A methionine in a long surface loop marks the site on this target, a Nudix hydrolase domain-containing protein. Around it lie other nonpolar loop residues and a helix bearing charged side chains. The binder is a 92-residue minibinder, followed here through a ranked series of mutants. All structures and changes in binding are computational predictions, not experimental observations.

Target sequence: MAIALSCGLVLLNEDAEILLAHATETRHWDIPKGAPEPGESDREAALRETREETGLVLAPHTLIELGRFALRRGKDVHLFATRLRRADISLNALICTSMFASYHSGRLIPEMDAYRWASADDVPHYASQSLARLFAVALPLAEIHARLLAAGR

Starting binder: MTKKEKQEIKDIALEIILEAKEEAEKQGYKENTPEFWAEMRKLVEKYAKEQAKNPKYKALFKSDEAKEFFKRLSELVAAMEKKAGKIEAEQQ

Computed backbone of the complex, before any changes:
């Protein structure tokens, strides 16, 4: 069985909170992520998915690589990270241009419809179980934040 | 539409949004104000019309699916104006 891959971006602020986007018509909040396209590197896919799902344009060289992780059976994620000050992002200005057909109405709606910063303690309350487990065990947010500071971000 | 055509529409829409943000900021609109989002709506509609005339995308923009997509995008941008107005009123 082939393993599906998504490439995603961990965006942390100065307080080591992670940017999460609400997946429309679900209970869960997620990082910007998605499958790479033909000819696209995993870093490029993470940047493109971030642009599509939040409107944020980030320079490739500002990202550090976190690695590839099993998110759940049959699904891997390849994660990159960057650090932005809270003041540099207005959550109310973020916009998702990636559209899908609503499960309820059949109309085209954005894949993400709300955004928030979440502390490490908040992540299990907002994210899926598998994503929350990833950040609780393999990639504590404070550790990612320290790595970003050490890399001069 | 095919998977490739859906991706092309998404790519075009994203470029339109980013170009509109850049242009509105160059015109002096302060980000997240109702005036900024009102200008964004005008620019997004203008740029979408320009792309619909682009010979490269002629077949793509003939589809009702593409037309509905850009209608929904314009509505999403208009919703951002209302949201900004509500936030501004709450800060007064």
């Amino acid at each position: 069985m082939a393993i599906a891959l998504s490439c995603g971006l961990v965006l942390l602020n100065e307080d080591a909170e992670i940017l999460l986007a609400h997946a429309t018509e679900t209970r869960h909040w997620d990082i910007p992520k998605g499958a790479p396209e033909p000819g696209e590197s995993d870093r490029e896919a993470a940047l493109r998915e971030t642009r599509e799902e939040t409107g944020l344009v980030l320079a490739p060289h500002t990202l550090i690589e976190l690695g590839r992780f099993a998110l759940r059976r049959g699904k891997d994620v390849h994660l990159f990270a960057t650090r932005l000050r809270r003041a540099d992002i207005s959550l109310n200005a973020l916009i998702c241009t990636s559209m899908f057909a609503s499960y309820h109405s059949g109309r085209l709606i954005p894949e993400m419809d709300a955004y928030r910063w979440a502390s490490a303690d908040d992540v299990p309350h907002y994210a899926s179980q598998s994503l929350a487990r990833l950040f609780a065990v393999a990639l504590p947010l404070a550790e990612i934040h320290a790595r970003l500071l050490a890399a001069g971000r | 539409m095919t998977k490739k055509e859906k991706q092309e529409i998404k790519d075009i829409a994203l470029e339109i949004i980013l170009e509109a943000k850049e242009e509105a900021e160059k015109q002096g609109y302060k980000e997240n104000t109702p005036e900024f989002w009102a200008e964004m709506r005008k620019l997004v509609e203008k740029y979408a019309k320009e792309q619909a005339k682009n010979p490269k995308y002629k077949a793509l923009f003939k589809s009702d699916e593409a037309k509905e997509f850009f209608k929904r995008l314009s509505e999403l941008v208009a919703a951002m104006e209302k949201k900004a107005g509500k936030i501004e009123a709450e800060q007064q």

Helix 1 of the binder runs past the target's R51 and E52, while helix 4 lies against the target's M99, L108 and P110. The binder's E31, N32 and W37 gather around target A93. Edits always refer to the binder, and each mutant is built on and compared with the current lead, initially the starting design.

## Positions 17 and 80

I17->Q + M80->L ranks lower. In the lead, I17 rests on target I95 and M80 on target A93, whereas the mutant cannot be placed with confidence. A polar amide may suit I95 poorly, but the two edits cannot be judged separately.

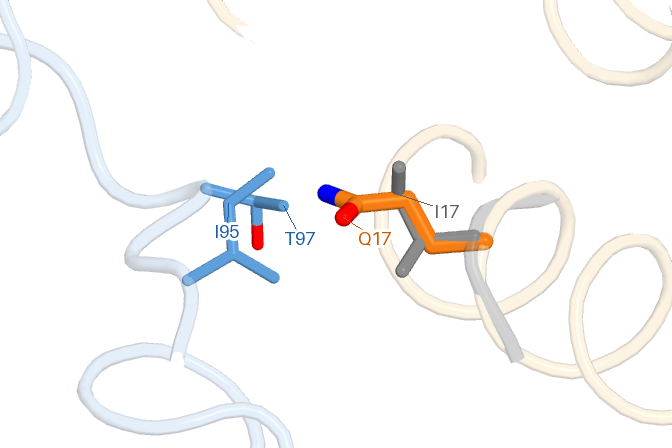
I17->Q is overlaid on the earlier pose, with the old side chain gray, the new one orange, and target I95 and T97 blue. The close-ups each come from a single predicted structure, whose polar contacts are dashed; some don't hold up in repeat predictions, and the text doesn't count them.

## Position 73

L73->F is predicted to be deleterious. The leucine only grazes target T97 and M99, and the mutant has no reliable binding geometry. There may be too little room for an aromatic ring.

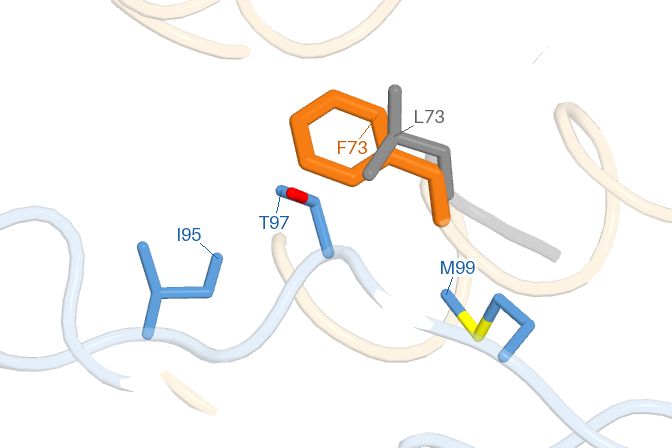
L73->F is superimposed on the earlier pose beside target I95, T97 and M99.

## Position 10

With K10->L, the modelled interaction gets weaker. The lysine forms a salt bridge with target E52 and touches target S98. The mutant's placement is uncertain, but leucine cannot pair with a carboxylate, so the missing charge is a likely cause.

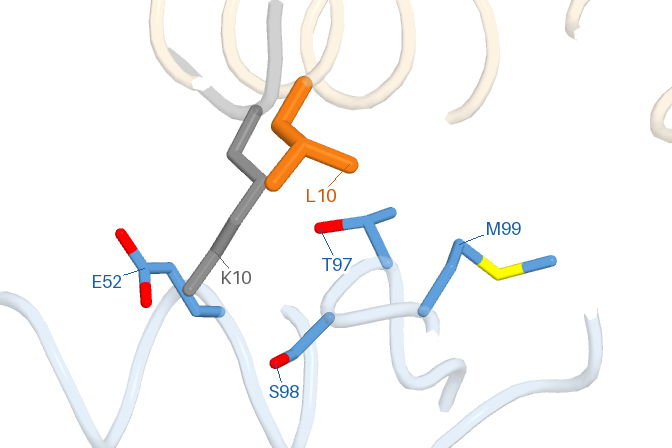
K10->L is shown with target E52, T97, S98 and M99.

## Positions 14 and 73

L14->D + L73->I is expected to be a weaker binder. L14 lies against target R51 and E52, and L73 skims target T97 and M99. No dependable complex emerges for the mutant. Aspartate would remove nonpolar surface and bring a negative charge near E52, although the edit at 73 may also contribute.

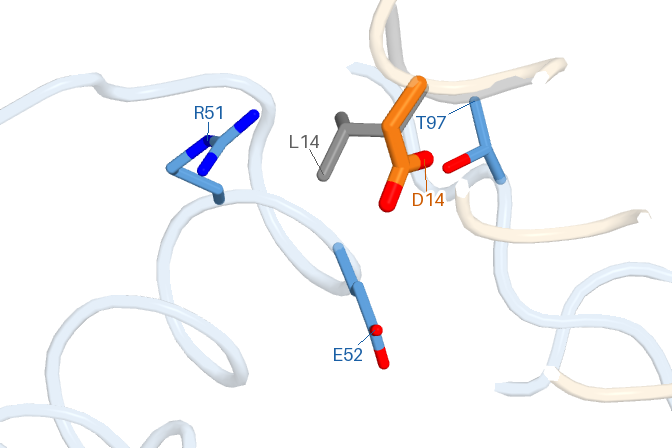
L14->D is laid onto the earlier pose near target R51, E52 and T97.

## Position 21

K21->G ranks below the current lead. The lysine scarcely reaches target G55 and the mutant's pose is unresolved, so contacts explain little. The flexibility of glycine may destabilize binder helix 1.

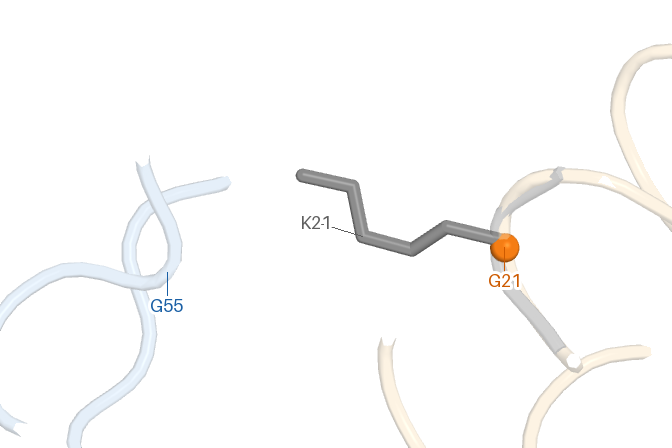
K21->G is overlaid on the earlier pose next to target G55.

## Position 80

With M80->H, the modelled interaction gets stronger. Methionine leans on target A93, whereas histidine hydrogen-bonds to the backbone of target L94 and packs against I95. A ring that both packs and satisfies a backbone polar group plausibly suits this loop, even though binder K83 loses its contact with target N92. This mutant becomes the current lead.

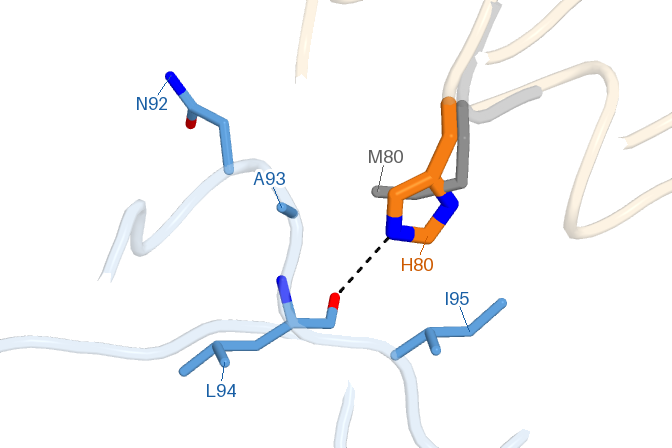
M80->H is shown with target N92, A93, L94 and I95.

## Position 14

L14->K is predicted to be strongly deleterious. Leucine sits against target R51 in the lead, and the mutant finds no convincing pose. The likely problem is that a nonpolar contact gives way to a positive charge beside an arginine.

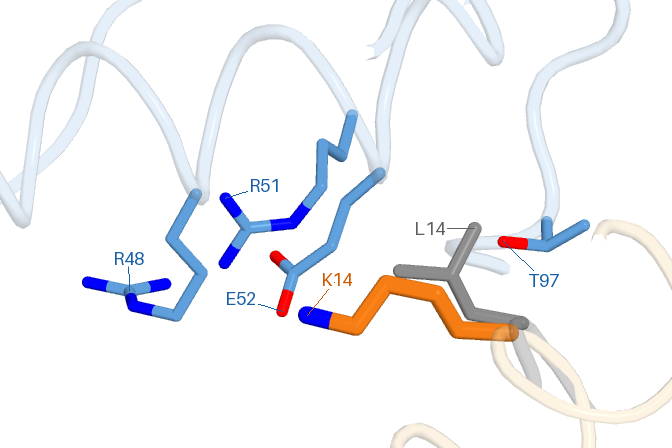
L14->K is superimposed on the earlier pose among target R48, R51, E52 and T97.

## Positions 32 and 72

N32->R + R72->Y ranks far lower. In the lead, N32 hydrogen-bonds to target S90 and touches N92. R72 packs against target M99 and L108 and bonds to the L108 backbone, despite the like charge of target R107 nearby. Either set of contacts may be disrupted, but the mutant's geometry is too uncertain to tell.

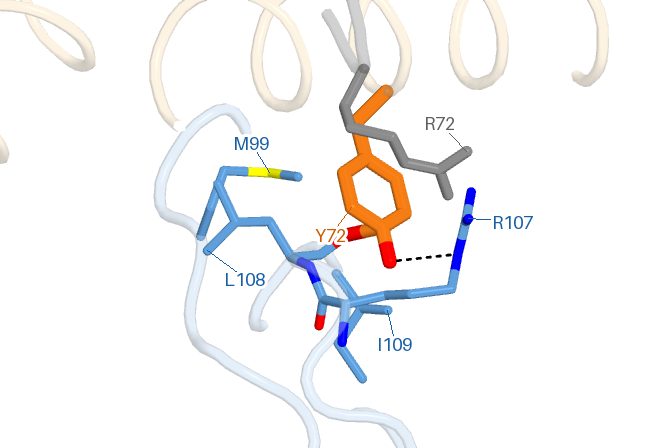
R72->Y is shown with target M99, R107, L108 and I109.

## Position 17

I17->V is expected to be a much stronger binder. Isoleucine contacts target I95 and T97, while valine retains only T97; binder N32 also loses its contact with target N92. These losses do not explain the gain. Perhaps a side chain one carbon smaller, yet still nonpolar, lets helix 1 settle more comfortably against the loop. V17 joins H80 in the current lead.

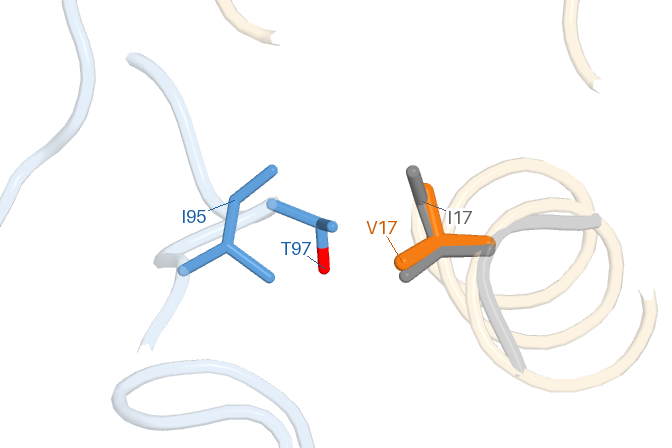
I17->V appears beside target I95 and T97.

## Position 76

After L76->K, the modelled interaction gets much weaker. Leucine covers target I95 and P110, and the mutant cannot be positioned reliably. Burying a charge between two nonpolar residues probably costs hydration with little in return.

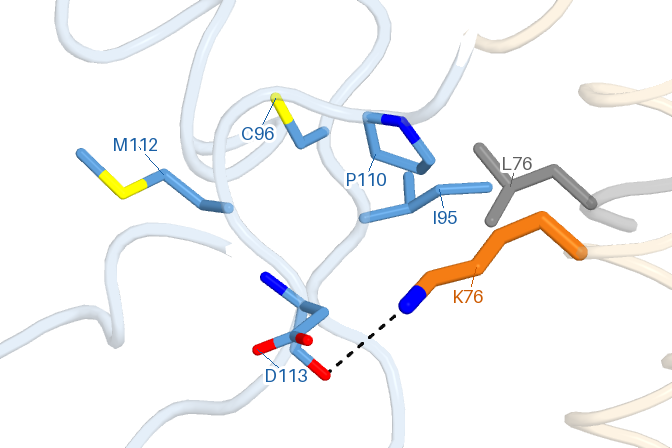
L76->K is shown with target I95, C96, P110, M112 and D113.

## Positions 14 and 69

L14->I + F69->L is predicted to be deleterious. Position 14 keeps target R51 but loses E52, and position 69 keeps target M99 but loses L108, which binder E68 now touches. Thinner packing may account for the result, though neither edit is tested alone.

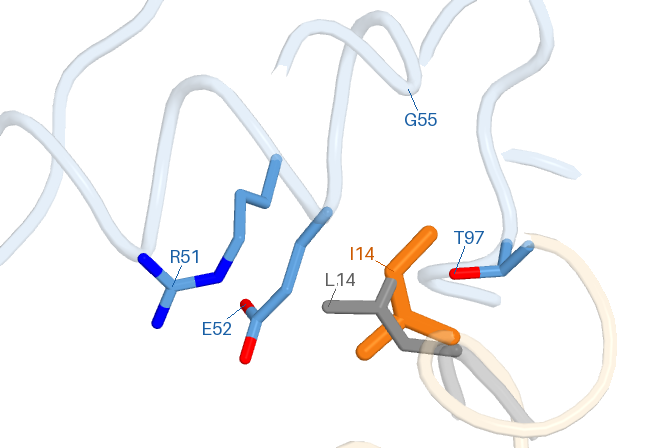
L14->I appears with target R51, E52, G55 and T97.

## Position 10 again

K10->Y ranks far below the current lead. Tyrosine packs against target S98 and M99 and hydrogen-bonds to the M99 backbone, but the salt bridge to target E52 is gone. The new contacts apparently cannot replace that charge pair, in keeping with the result for leucine here.

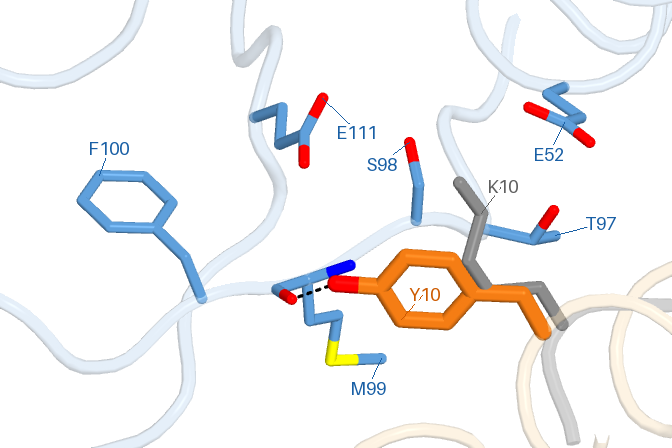
K10->Y is shown among target E52, T97, S98, M99, F100 and E111.

## Positions 14 and 72

L14->I + R72->E is predicted to be beneficial. I14 again touches target R51 alone. E72 preserves the packing on target M99 and L108, gives up the hydrogen bond to the L108 backbone, and no longer places a positive charge against target R107. Elsewhere, binder N32 gains contacts with target N92 and A93, and binder L73 with target T97, while binder E75 loses a salt bridge to R107.

Relief of charge repulsion is a reasonable explanation, but no mutant isolates R72->E, so the gain belongs to the pair. Both edits are carried into the current lead.

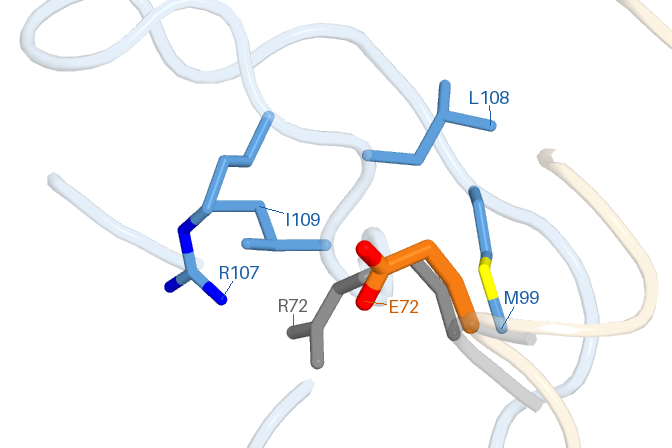
R72->E appears with target M99, R107, L108 and I109.

## Position 32

N32->L is expected to be a much weaker binder. Leucine keeps the asparagine's contacts with target N92 and A93 and adds S90, so lost packing is not the explanation. This largely polar patch may favor an amide over a hydrocarbon.

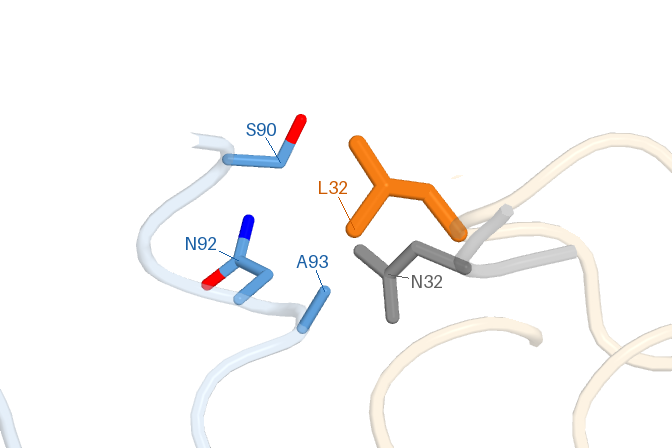
N32->L is shown beside target S90, N92 and A93.

## Position 80 again

With H80->F, the modelled interaction gets much weaker. Histidine bonds to the backbone of target L94 and rests on I95; the mutant yields no trustworthy pose. Phenylalanine offers a ring without hydrogen-bonding nitrogens, which suggests that histidine's polarity, and perhaps its smaller size, matters here.

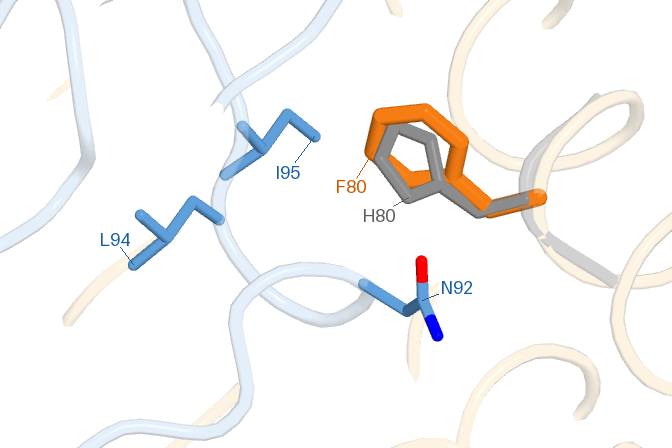
H80->F is laid onto the earlier pose near target N92, L94 and I95.

## Positions 7 and 72

Q7->Y + E72->V ranks lower. Y7 keeps the contact with target E37 and adds P38, but lacks glutamine's hydrogen bond to target E52. V72 still touches target M99 and L108. Binder N32 also parts from target N92 and A93, and binder L76 from M99. The lost hydrogen bond, the lost negative charge and the looser packing could each contribute.

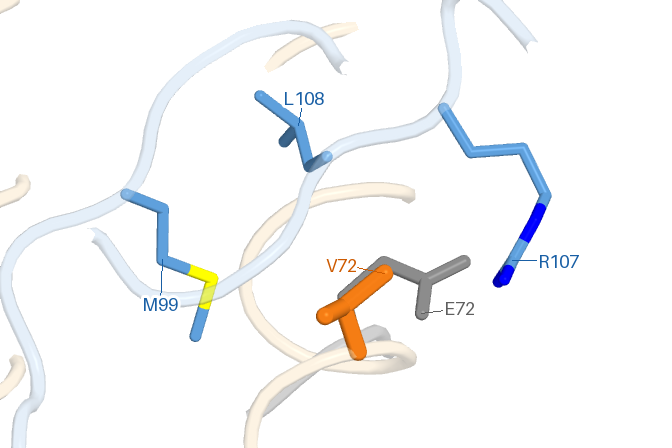
E72->V is shown with target M99, R107 and L108.

## Glutamate at position 10

K10->E is predicted to be deleterious. Glutamate keeps the contact with target S98, and both it and binder K6 gain hydrogen bonds to the backbone of target M99. However, the salt bridge is replaced by a negative charge close to target E52 and E111, which probably outweighs those bonds.

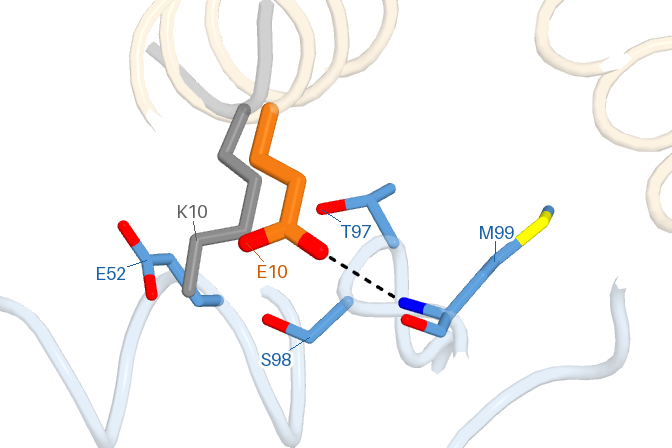
K10->E appears with target E52, T97, S98 and M99.

## What the target favors

The best design overall is L14->I + I17->V + R72->E + M80->H, which ranks far above the start and has a confidently predicted interface.

Final binder: MTKKEKQEIKDIAIEIVLEAKEEAEKQGYKENTPEFWAEMRKLVEKYAKEQAKNPKYKALFKSDEAKEFFKELSELVAAHEKKAGKIEAEQQ

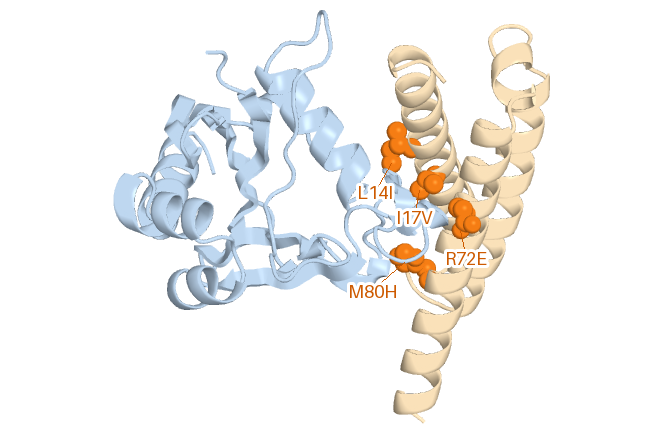
The final complex is shown with the target pale blue, the binder pale orange, and side chains that differ from the start as orange spheres.

On binder helix 1, the predictions favor a positive charge at position 10 to pair with target E52, which also accepts a hydrogen bond from binder Q7. They favor an aliphatic residue at 14 against target R51, and a small nonpolar valine at 17 against target T97.

On binder helix 4, they favor histidine at 80, which reaches the backbone of target L94, and a nonpolar face of F69, L73 and L76 around target M99. Position 72 packs on M99 and L108 near target R107, and glutamate is preferred to arginine there, at least together with I14. In the binder's loop, asparagine is preferred at 32 beside target N92 and A93.

The predictions argue against removing the lysine at 10, placing a charge at 14 or lysine at 76, and using phenylalanine at 73 or 80, leucine at 32 or glycine at 21. Across this site, they reward matching charge, size and polarity more consistently than they reward added contacts.